The starting design was a 94-residue minibinder that laid its second and third helices across a patch of loops and short strands on the target, the ferredoxin subunit of 3-phenylpropionate dioxygenase from an unclassified Methanomassiliicoccales organism.

Target: MKVLVGKDADIKEGRLKGVVVDGRKFVVGRYLGQLFAMDGKCSHAGFDLIYGTVRDGTVICPAHGAAFDINDGRKVAHAGAKDLRVYIVSVEGDDVYMEI

Starting design: SPVKELEKLYEKKRAKALKELRKILKEEGEYLSRDEISRIAWKIGIEPLYEFAEKYKDDDKLYNELREKAFSYALEFMKEVDKILDEYEKKLNQ

Modelled complex:
């Protein structure tokens, strides 16, 4: 299912944008110019990743420091966390889409 | 300065959140999971910091600085919340 995320220009380098589709939360971000998308809730304690930081190719949740790779969603920090899903992101004109 | 304002906001919201955390544990601790309680404390103590930072989203340097500070406060705050929750859980196991 292809979902409109928003405008490409609104997703600035290193920022995270939240998307909600049918009650499910997602985050879309940009790192080194590349768009990425993943599950929007930290797998450890369910905190929203929109409050996270993008650093060194990961999204880091501020609650307990769990970190997730932006390319494959693998947990790279915190024993209590599990891998997150990542989603294909595409740009059509000025618009960003996510495939869920 | 907005950074100083964020610091003052955190101190106020942290105090309120920890007070509410202890009240929730006393009154509803048996009916809520640790994660649910943590998220309620987060909503009171930390979400306002991010809402404050959003006021400056068009000033990239200031916004990034405020977000970095909020992130640091969040890590500090959650260590305190976890300590309180750990103490509560120990009492339940006795």
């Amino acid at each position: 299912m292809k979902v409109l995320v928003g405008k490409d220009a609104d997703i600035k380098e290193g920022r995270l944008k939240g998307v909600v589709v049918d009650g499910r939360k997602f985050v879309v971000g940009r790192y080194l110019g590349q768009l990425f998308a993943m599950d929007g809730k930290c797998s450890h304690a369910g905190f929203d990743l929109i409050y996270g930081t993008v650093r060194d190719g990961t999204v880091i949740c501020p609650a307990h420091g769990a970190a997730f790779d932006i390319n494959d969603g693998r947990k790279v920090a915190h024993a209590g966390a599990k891998d997150l899903r990542v989603y294909i992101v595409s740009v059509e004109g000025d618009d960003v889409y996510m495939e869920i | 300065s907005p950074v100083k304002e964020l610091e003052k906001l955190y101190e106020k919201k942290r105090a309120k959140a920890l007070k509410e955390l202890r009240k929730i544990l006393k009154e509803e601790g048996e009916y809520l999971s640790r994660d649910e309680i943590s998220r309620i404390a987060w909503k009171i103590g930390i979400e306002p910091l991010y809402e404050f930072a959003e006021k400056y989203k068009d000033d990239d340097k200031l916004y990034n600085e405020l977000r970095e500070k909020a992130f640091s406060y969040a890590l500090e705050f959650m260590k305190e919340v976890d300590k309180i929750l750990d103490e509560y859980e120990k009492k339940l196991n006795q």

The structures were models, and every effect on binding was computed from them rather than measured.

The binder's second helix covered the target's Ala45, Phe47 and Tyr51. Its third ran from the target's Lys12 and Arg15, past Pro62, to His64. Each candidate carried mutations to the working design, meaning the best binder so far, and was compared with it.

The first candidate, with tryptophan in place of Arg39 and phenylalanine in place of Trp42, was one to drop: it was predicted to bind worse. In the second helix, Arg39 had hydrogen-bonded to the backbone of the target's Ala45. Tryptophan gave up that bond and lay against the target's Phe47, Asp48 and Tyr51, while Phe42 no longer reached the target's Ala63. Either loss could have mattered.

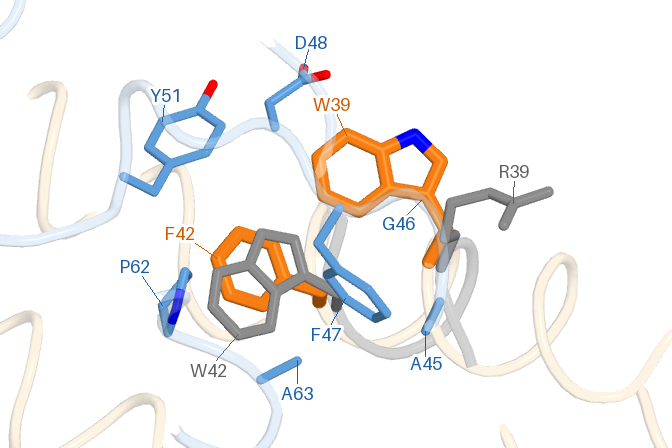
Tryptophan in place of Arg39 and phenylalanine in place of Trp42 near the target's Ala45, Phe47 and Tyr51, with old side chains gray, new ones orange and target residues blue. Each close-up shows one of several predicted models, with close polar atoms joined by dashes; the text follows the consensus of the predictions, so the two can differ.

What leucine in place of Trp42 and glutamate in place of Ala74 did, basically, was cut predicted binding sharply. No reliable pose emerged. Both original residues had touched the target's Pro62, so shrinking one and putting a charge on the other may have spoiled a nonpolar contact.

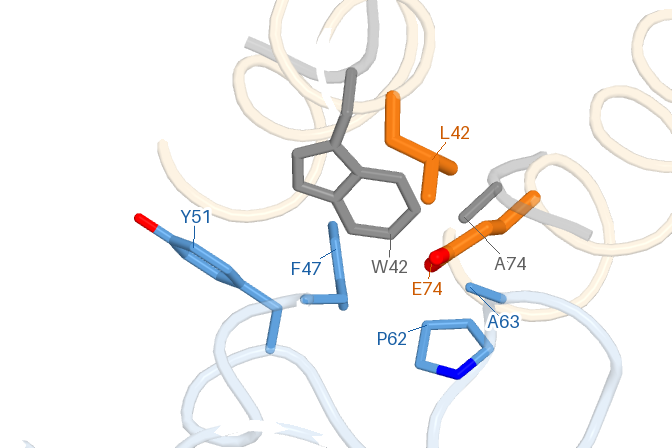
Leucine in place of Trp42 and glutamate in place of Ala74, with the target's Phe47, Tyr51, Pro62 and Ala63.

With glutamate in place of Arg39 and methionine in place of Arg67, computed affinity fell. Glu39 only grazed the target's Phe47. In the third helix, Met67 lost the arginine's hydrogen bonds to the backbone of the target's Ile50 and Gly52. Arginine can donate hydrogen bonds to backbone carbonyls, which neither replacement could do.

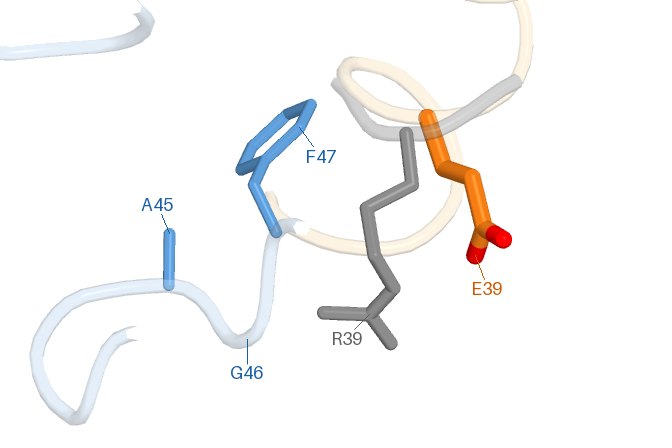
Glutamate in place of Arg39, beside the target's Ala45, Gly46 and Phe47.

Given lysine in place of both Ser38 and Arg39, the binder was expected to hold on more loosely than the working design. Lys38 traded packing against the target's Phe47 for a hydrogen bond to its His64, and the binder's Asp82 lost its own bond to that histidine. Lys39 missed the target's Ala45 backbone, suggesting that positive charge alone was not enough there.

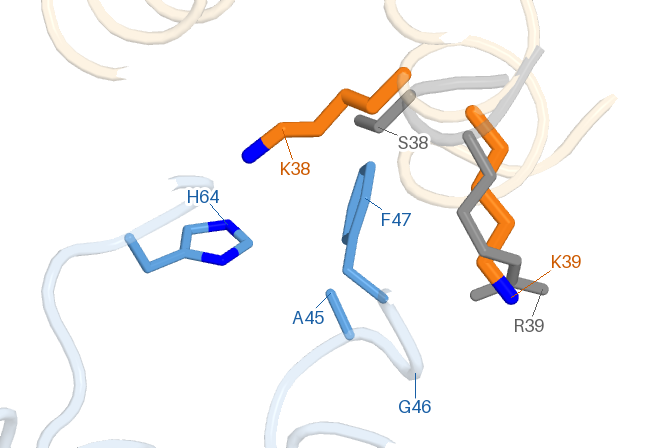
Lysine in place of Ser38 and Arg39, near the target's Ala45, Phe47 and His64.

A binder with glutamine in place of Asp60 and tyrosine in place of Asp82 was predicted to bind far less avidly. These positions lay toward opposite ends of the third helix. Neutral Gln60 lost the salt bridges to the target's Lys12 and Arg15, and Tyr82 bonded to the target's Tyr51 instead of His64. The binder sat differently, perhaps because both anchors were gone.

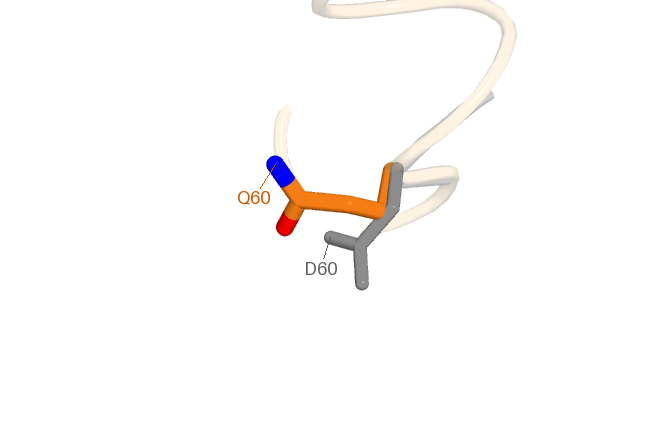
Glutamine in place of Asp60, with the old binder laid onto the new pose and no target residue close enough to draw.

The candidate with arginine in place of Lys57 and glutamate in place of Ala74 was discarded, its predicted binding much worse. It found no dependable pose. Lys57, in a loop, had bonded to the target's Arg15 through its backbone, which arginine could also offer. Suspicion therefore fell on Glu74, again a charge beside the target's Pro62, though it was never tested alone.

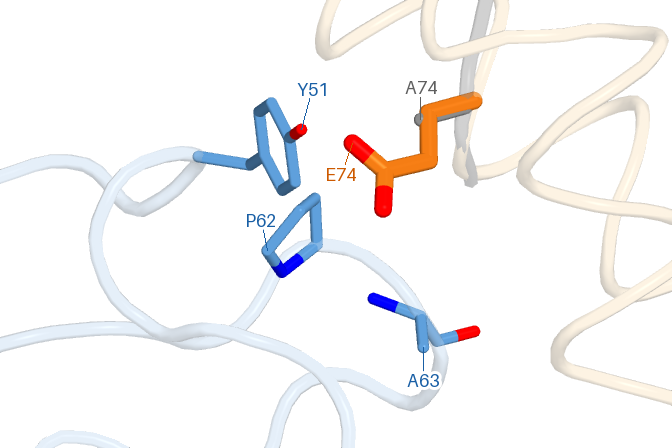
Glutamate in place of Ala74, laid onto the earlier design's pose beside the target's Tyr51, Pro62 and Ala63.

Isoleucine in place of Leu6, with aspartate in place of Asn64, boosted predicted binding. Position 6, in the first helix, stayed off the interface. Asn64 had made no lasting contact, but Asp64 formed a salt bridge with the target's Arg15, while the backbone bond from the binder's Lys57 disappeared. The new charge pair was the likelier explanation. This became the working design.

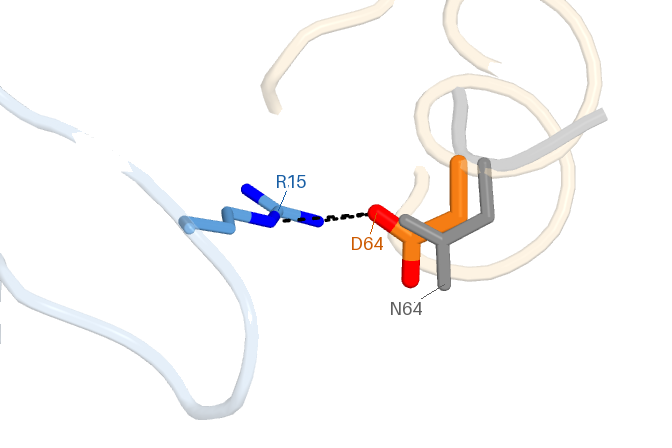
Aspartate in place of Asn64, with the target's Arg15.

Modelled affinity was reduced after glutamate went in place of Tyr63 and tyrosine in place of Glu68. Glu63 still lay against the target's Arg15 and added a salt bridge, but the binder's Asp60 lost its own bridge to that arginine. Tyr68 gave up the bridge to the target's Arg55, and the binder's Arg67 let go of the target's Gly52. The extra acid seemed only to displace an existing partner.

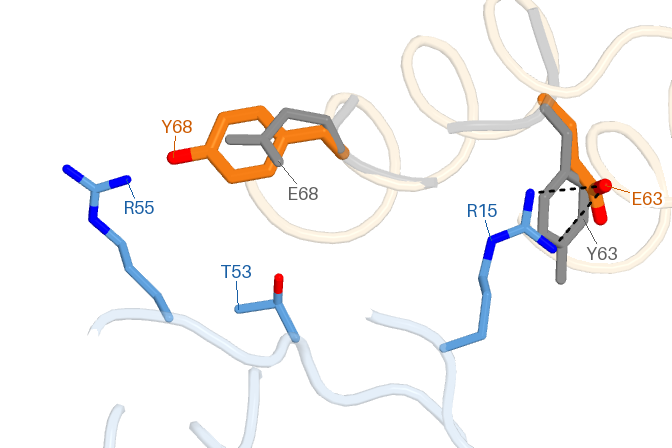
Glutamate in place of Tyr63 and tyrosine in place of Glu68, with the target's Arg15, Thr53 and Arg55.

With valine in place of Arg67 and histidine in place of Asp82, the predicted hold was far looser. His82 still hydrogen-bonded to the target's His64 and also packed against it. Short, nonpolar Val67 had no way to keep the arginine's backbone bonds, probably a large part of the cost.

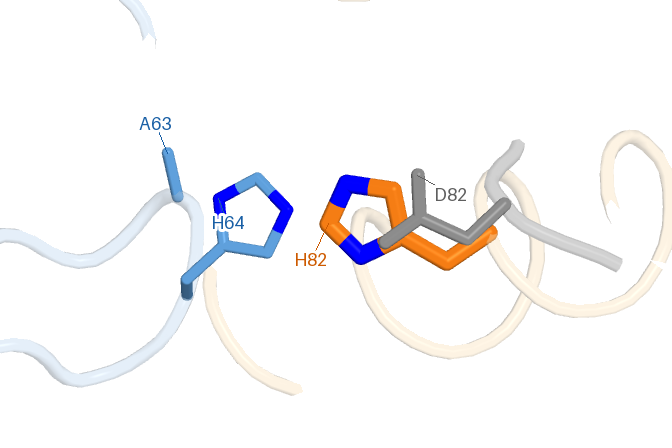
Histidine in place of Asp82, beside the target's Ala63 and His64.

The next candidate had aspartate in place of Glu47 and isoleucine in place of both Arg67 and Met78, and was expected to bind much less avidly. The shorter Asp47 lost touch with the target's Tyr51, and Ile67 made no stable contact. Ile78 kept the target's Ala63 and added His64, which apparently did not compensate.

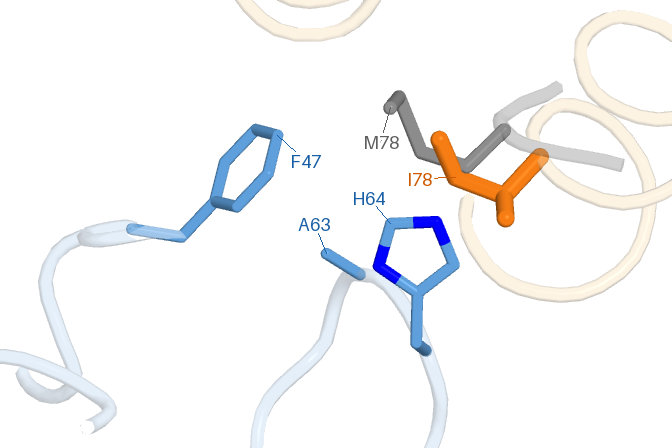
Isoleucine in place of Met78, near the target's Phe47, Ala63 and His64.

Arginine in place of Tyr50, alanine in place of Glu68 and proline in place of Asp82 gave a candidate to drop, with far worse computed binding. Arg50 packed against the target's Ile50 and Tyr51 but lacked the tyrosine's hydrogen bond to the Tyr51 backbone. Ala68 and Pro82 abandoned the target's Arg55 and His64. Proline may also have strained the helix.

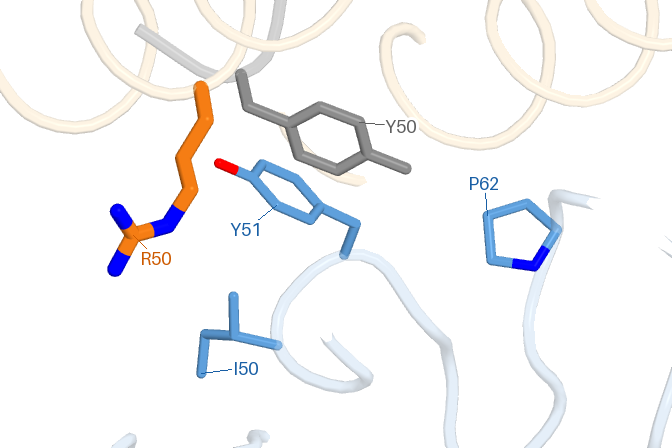
Arginine in place of Tyr50, with the target's Ile50, Tyr51 and Pro62.

What valine in place of Ala74 and glutamate in place of Asp82 did was greatly reduce predicted binding. Val74 still touched the target's Pro62 and Glu82 still bonded to its His64, so the contacts did not explain the result. Both side chains were larger, and there may have been little room to spare.

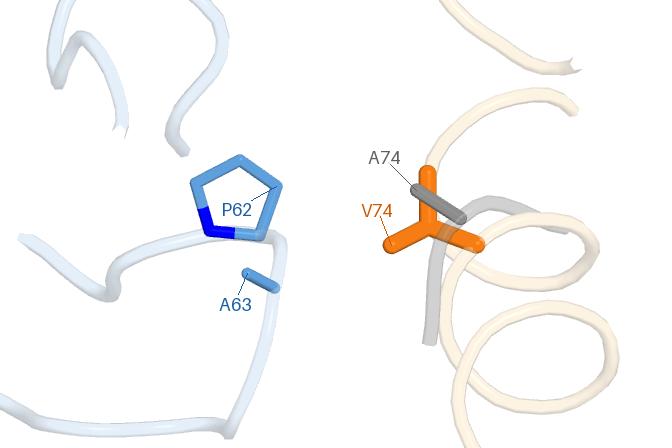
Valine in place of Ala74, beside the target's Pro62 and Ala63.

After tyrosine in place of Arg39, valine in place of Tyr50 and isoleucine in place of Leu75, predicted affinity dropped steeply. The new residues still rested on the target's Phe47, Tyr51 and Pro62, respectively. But the hydrogen bonds to the backbone of its Ala45 and Tyr51 were gone, suggesting that packing alone was insufficient.

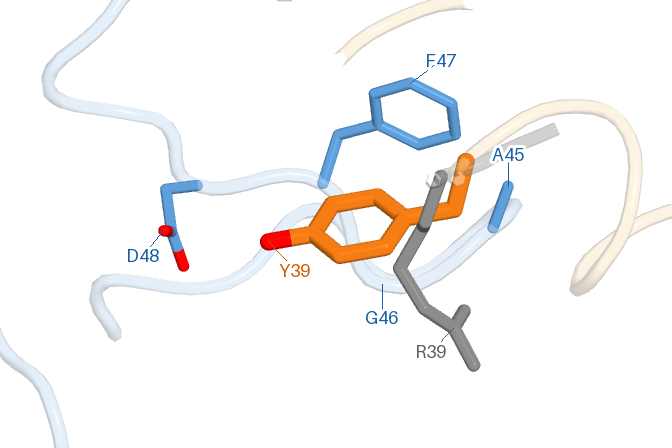
Tyrosine in place of Arg39, near the target's Ala45, Phe47 and Asp48.

Carrying arginine in place of Asp60, methionine in place of Arg67 and isoleucine in place of Leu75, the binder was predicted to hold on far more loosely. The model gave no trustworthy pose. Plausibly, Arg60 was repelled by the target's Lys12 and Arg15, while Met67 again could not supply the backbone bonds.

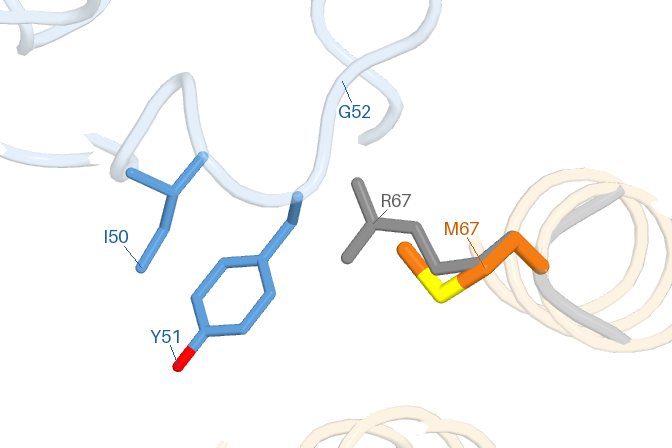
Methionine in place of Arg67, laid onto the earlier design's pose beside the target's Ile50, Tyr51 and Gly52.

The binder with phenylalanine in place of Tyr50 and alanine in place of Phe71 was expected to bind less avidly. Without the hydroxyl, Phe50 stayed against the target's Tyr51 but lost the hydrogen bond. Phe71 had covered the target's Gly52, Thr53, Ile60 and Pro62, whereas alanine only brushed Thr53 and Pro62, presumably leaving a gap.

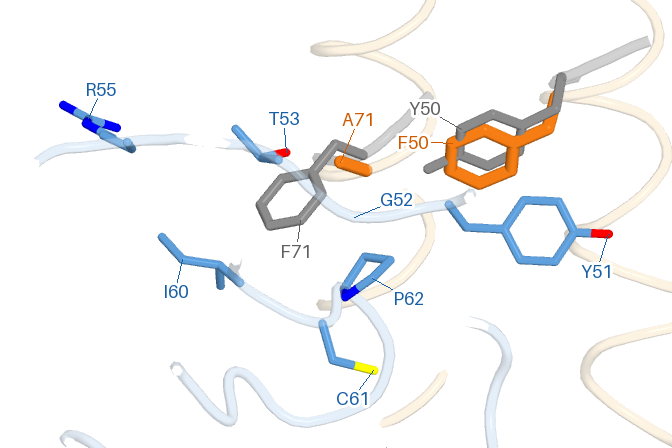
Phenylalanine in place of Tyr50 and alanine in place of Phe71, with the target's Tyr51, Gly52, Thr53, Ile60 and Pro62.

The candidate with lysine in place of Ile40, asparagine in place of Ser72 and proline in place of Lys83 was a keeper, predicted to bind better. Position 40 lay in the second helix and the others in the third. None touched the target consistently before or after, so the contacts offered no explanation. All three mutations entered the working design.

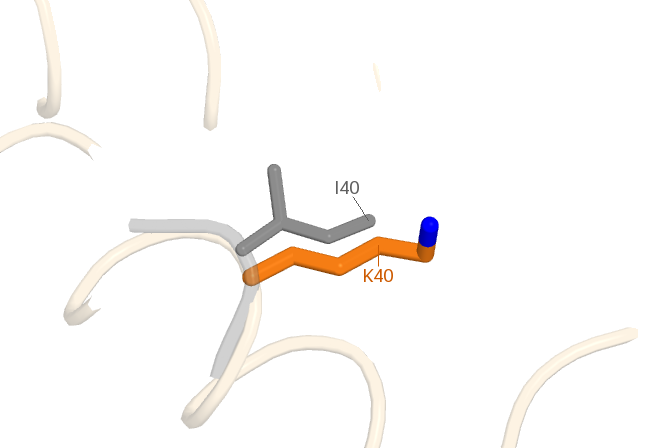
Lysine in place of Ile40, with no target residue near enough to draw.

Glycine in place of Asp35 and histidine in place of Arg39 left predicted binding about as it was. Gly35 lost its contact with the target's Ala45, but His39 preserved both the bond to that residue's backbone and the packing on the target's Phe47. The bond thus seemed to matter more than arginine itself. The working design stayed unchanged.

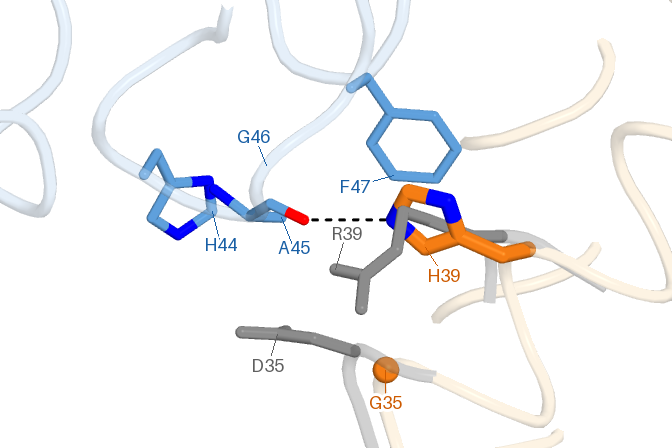
Glycine in place of Asp35 and histidine in place of Arg39, near the target's His44, Ala45 and Phe47.

Computed affinity was greatly reduced with glutamate in place of Lys57, leucine in place of Tyr63 and aspartate in place of Arg67. Lys57 had by then only skimmed the target's Arg15, and Leu63 kept the tyrosine's contact with it. Asp67 lost the bonds to the target's Ile50 and Gly52, making it the likeliest cause.

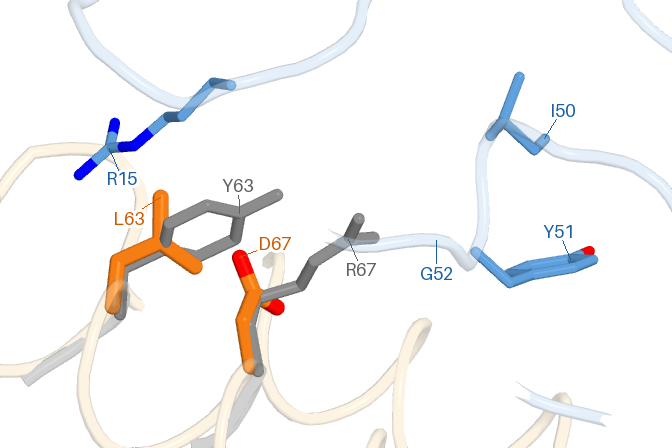
Leucine in place of Tyr63 and aspartate in place of Arg67, with the target's Arg15, Ile50 and Gly52.

With phenylalanine in place of Trp42 and lysine in place of Leu92, the binder was predicted to hold on more tightly. Phe42 kept the target's Phe47, Tyr51 and Pro62 but not Ala63, and position 92, near the binder's end, made no regular contact. The binder's Arg39 gained packing on the target's Gly46, and its Glu68 regained a lapsed salt bridge to the target's Arg55. Neither mutation could be credited alone, but the result suggested that Trp39 had been the first candidate's problem. Both were carried forward.

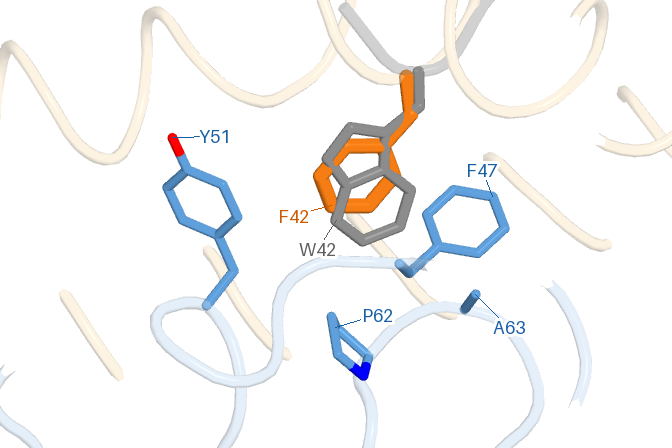
Phenylalanine in place of Trp42, with the target's Phe47, Tyr51, Pro62 and Ala63.

That candidate was the best overall, with a confidently modelled interface and far better predicted binding than the start. It carried Ile6, Lys40, Phe42, Asp64, Asn72, Pro83 and Lys92.

Final design: SPVKEIEKLYEKKRAKALKELRKILKEEGEYLSRDEISRKAFKIGIEPLYEFAEKYKDDDKLYDELREKAFNYALEFMKEVDPILDEYEKKKNQ

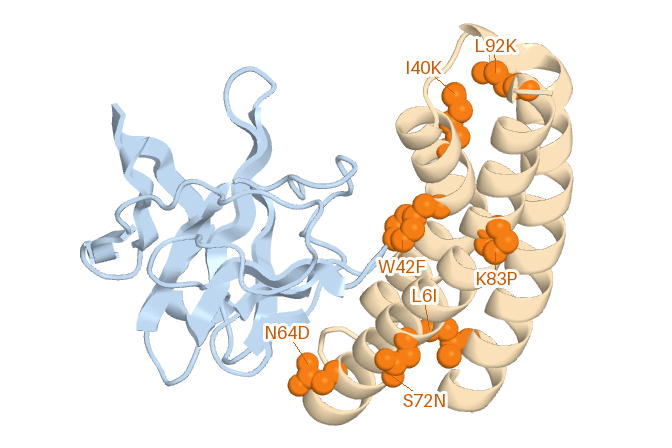
The whole final complex, with the target pale blue, the binder pale orange and side chains that differ from the start as orange spheres.

So what did this target want? Mutations always came in groups, so each lesson was an inference. The predictions favored a nonpolar center over the target's Phe47, Tyr51 and Pro62: an aromatic ring at binder position 42, phenylalanine at 71 and a small alanine at 74, with Leu75 and Met78 alongside.

Around that center, they favored hydrogen-bond donors reaching the target's backbone: arginine or histidine at binder position 39, tyrosine at 50 and arginine at 67. They also favored acids at binder positions 60 and 64 facing the target's Lys12 and Arg15 patch, glutamate at 68 for its Arg55, and aspartate at 82 for its His64.

The changes to avoid, by these predictions, were trading backbone hydrogen bonds for packing alone, adding bulk or charge at binder position 74, removing the acids at 60 or 68, and replacing Arg67 or Asp82.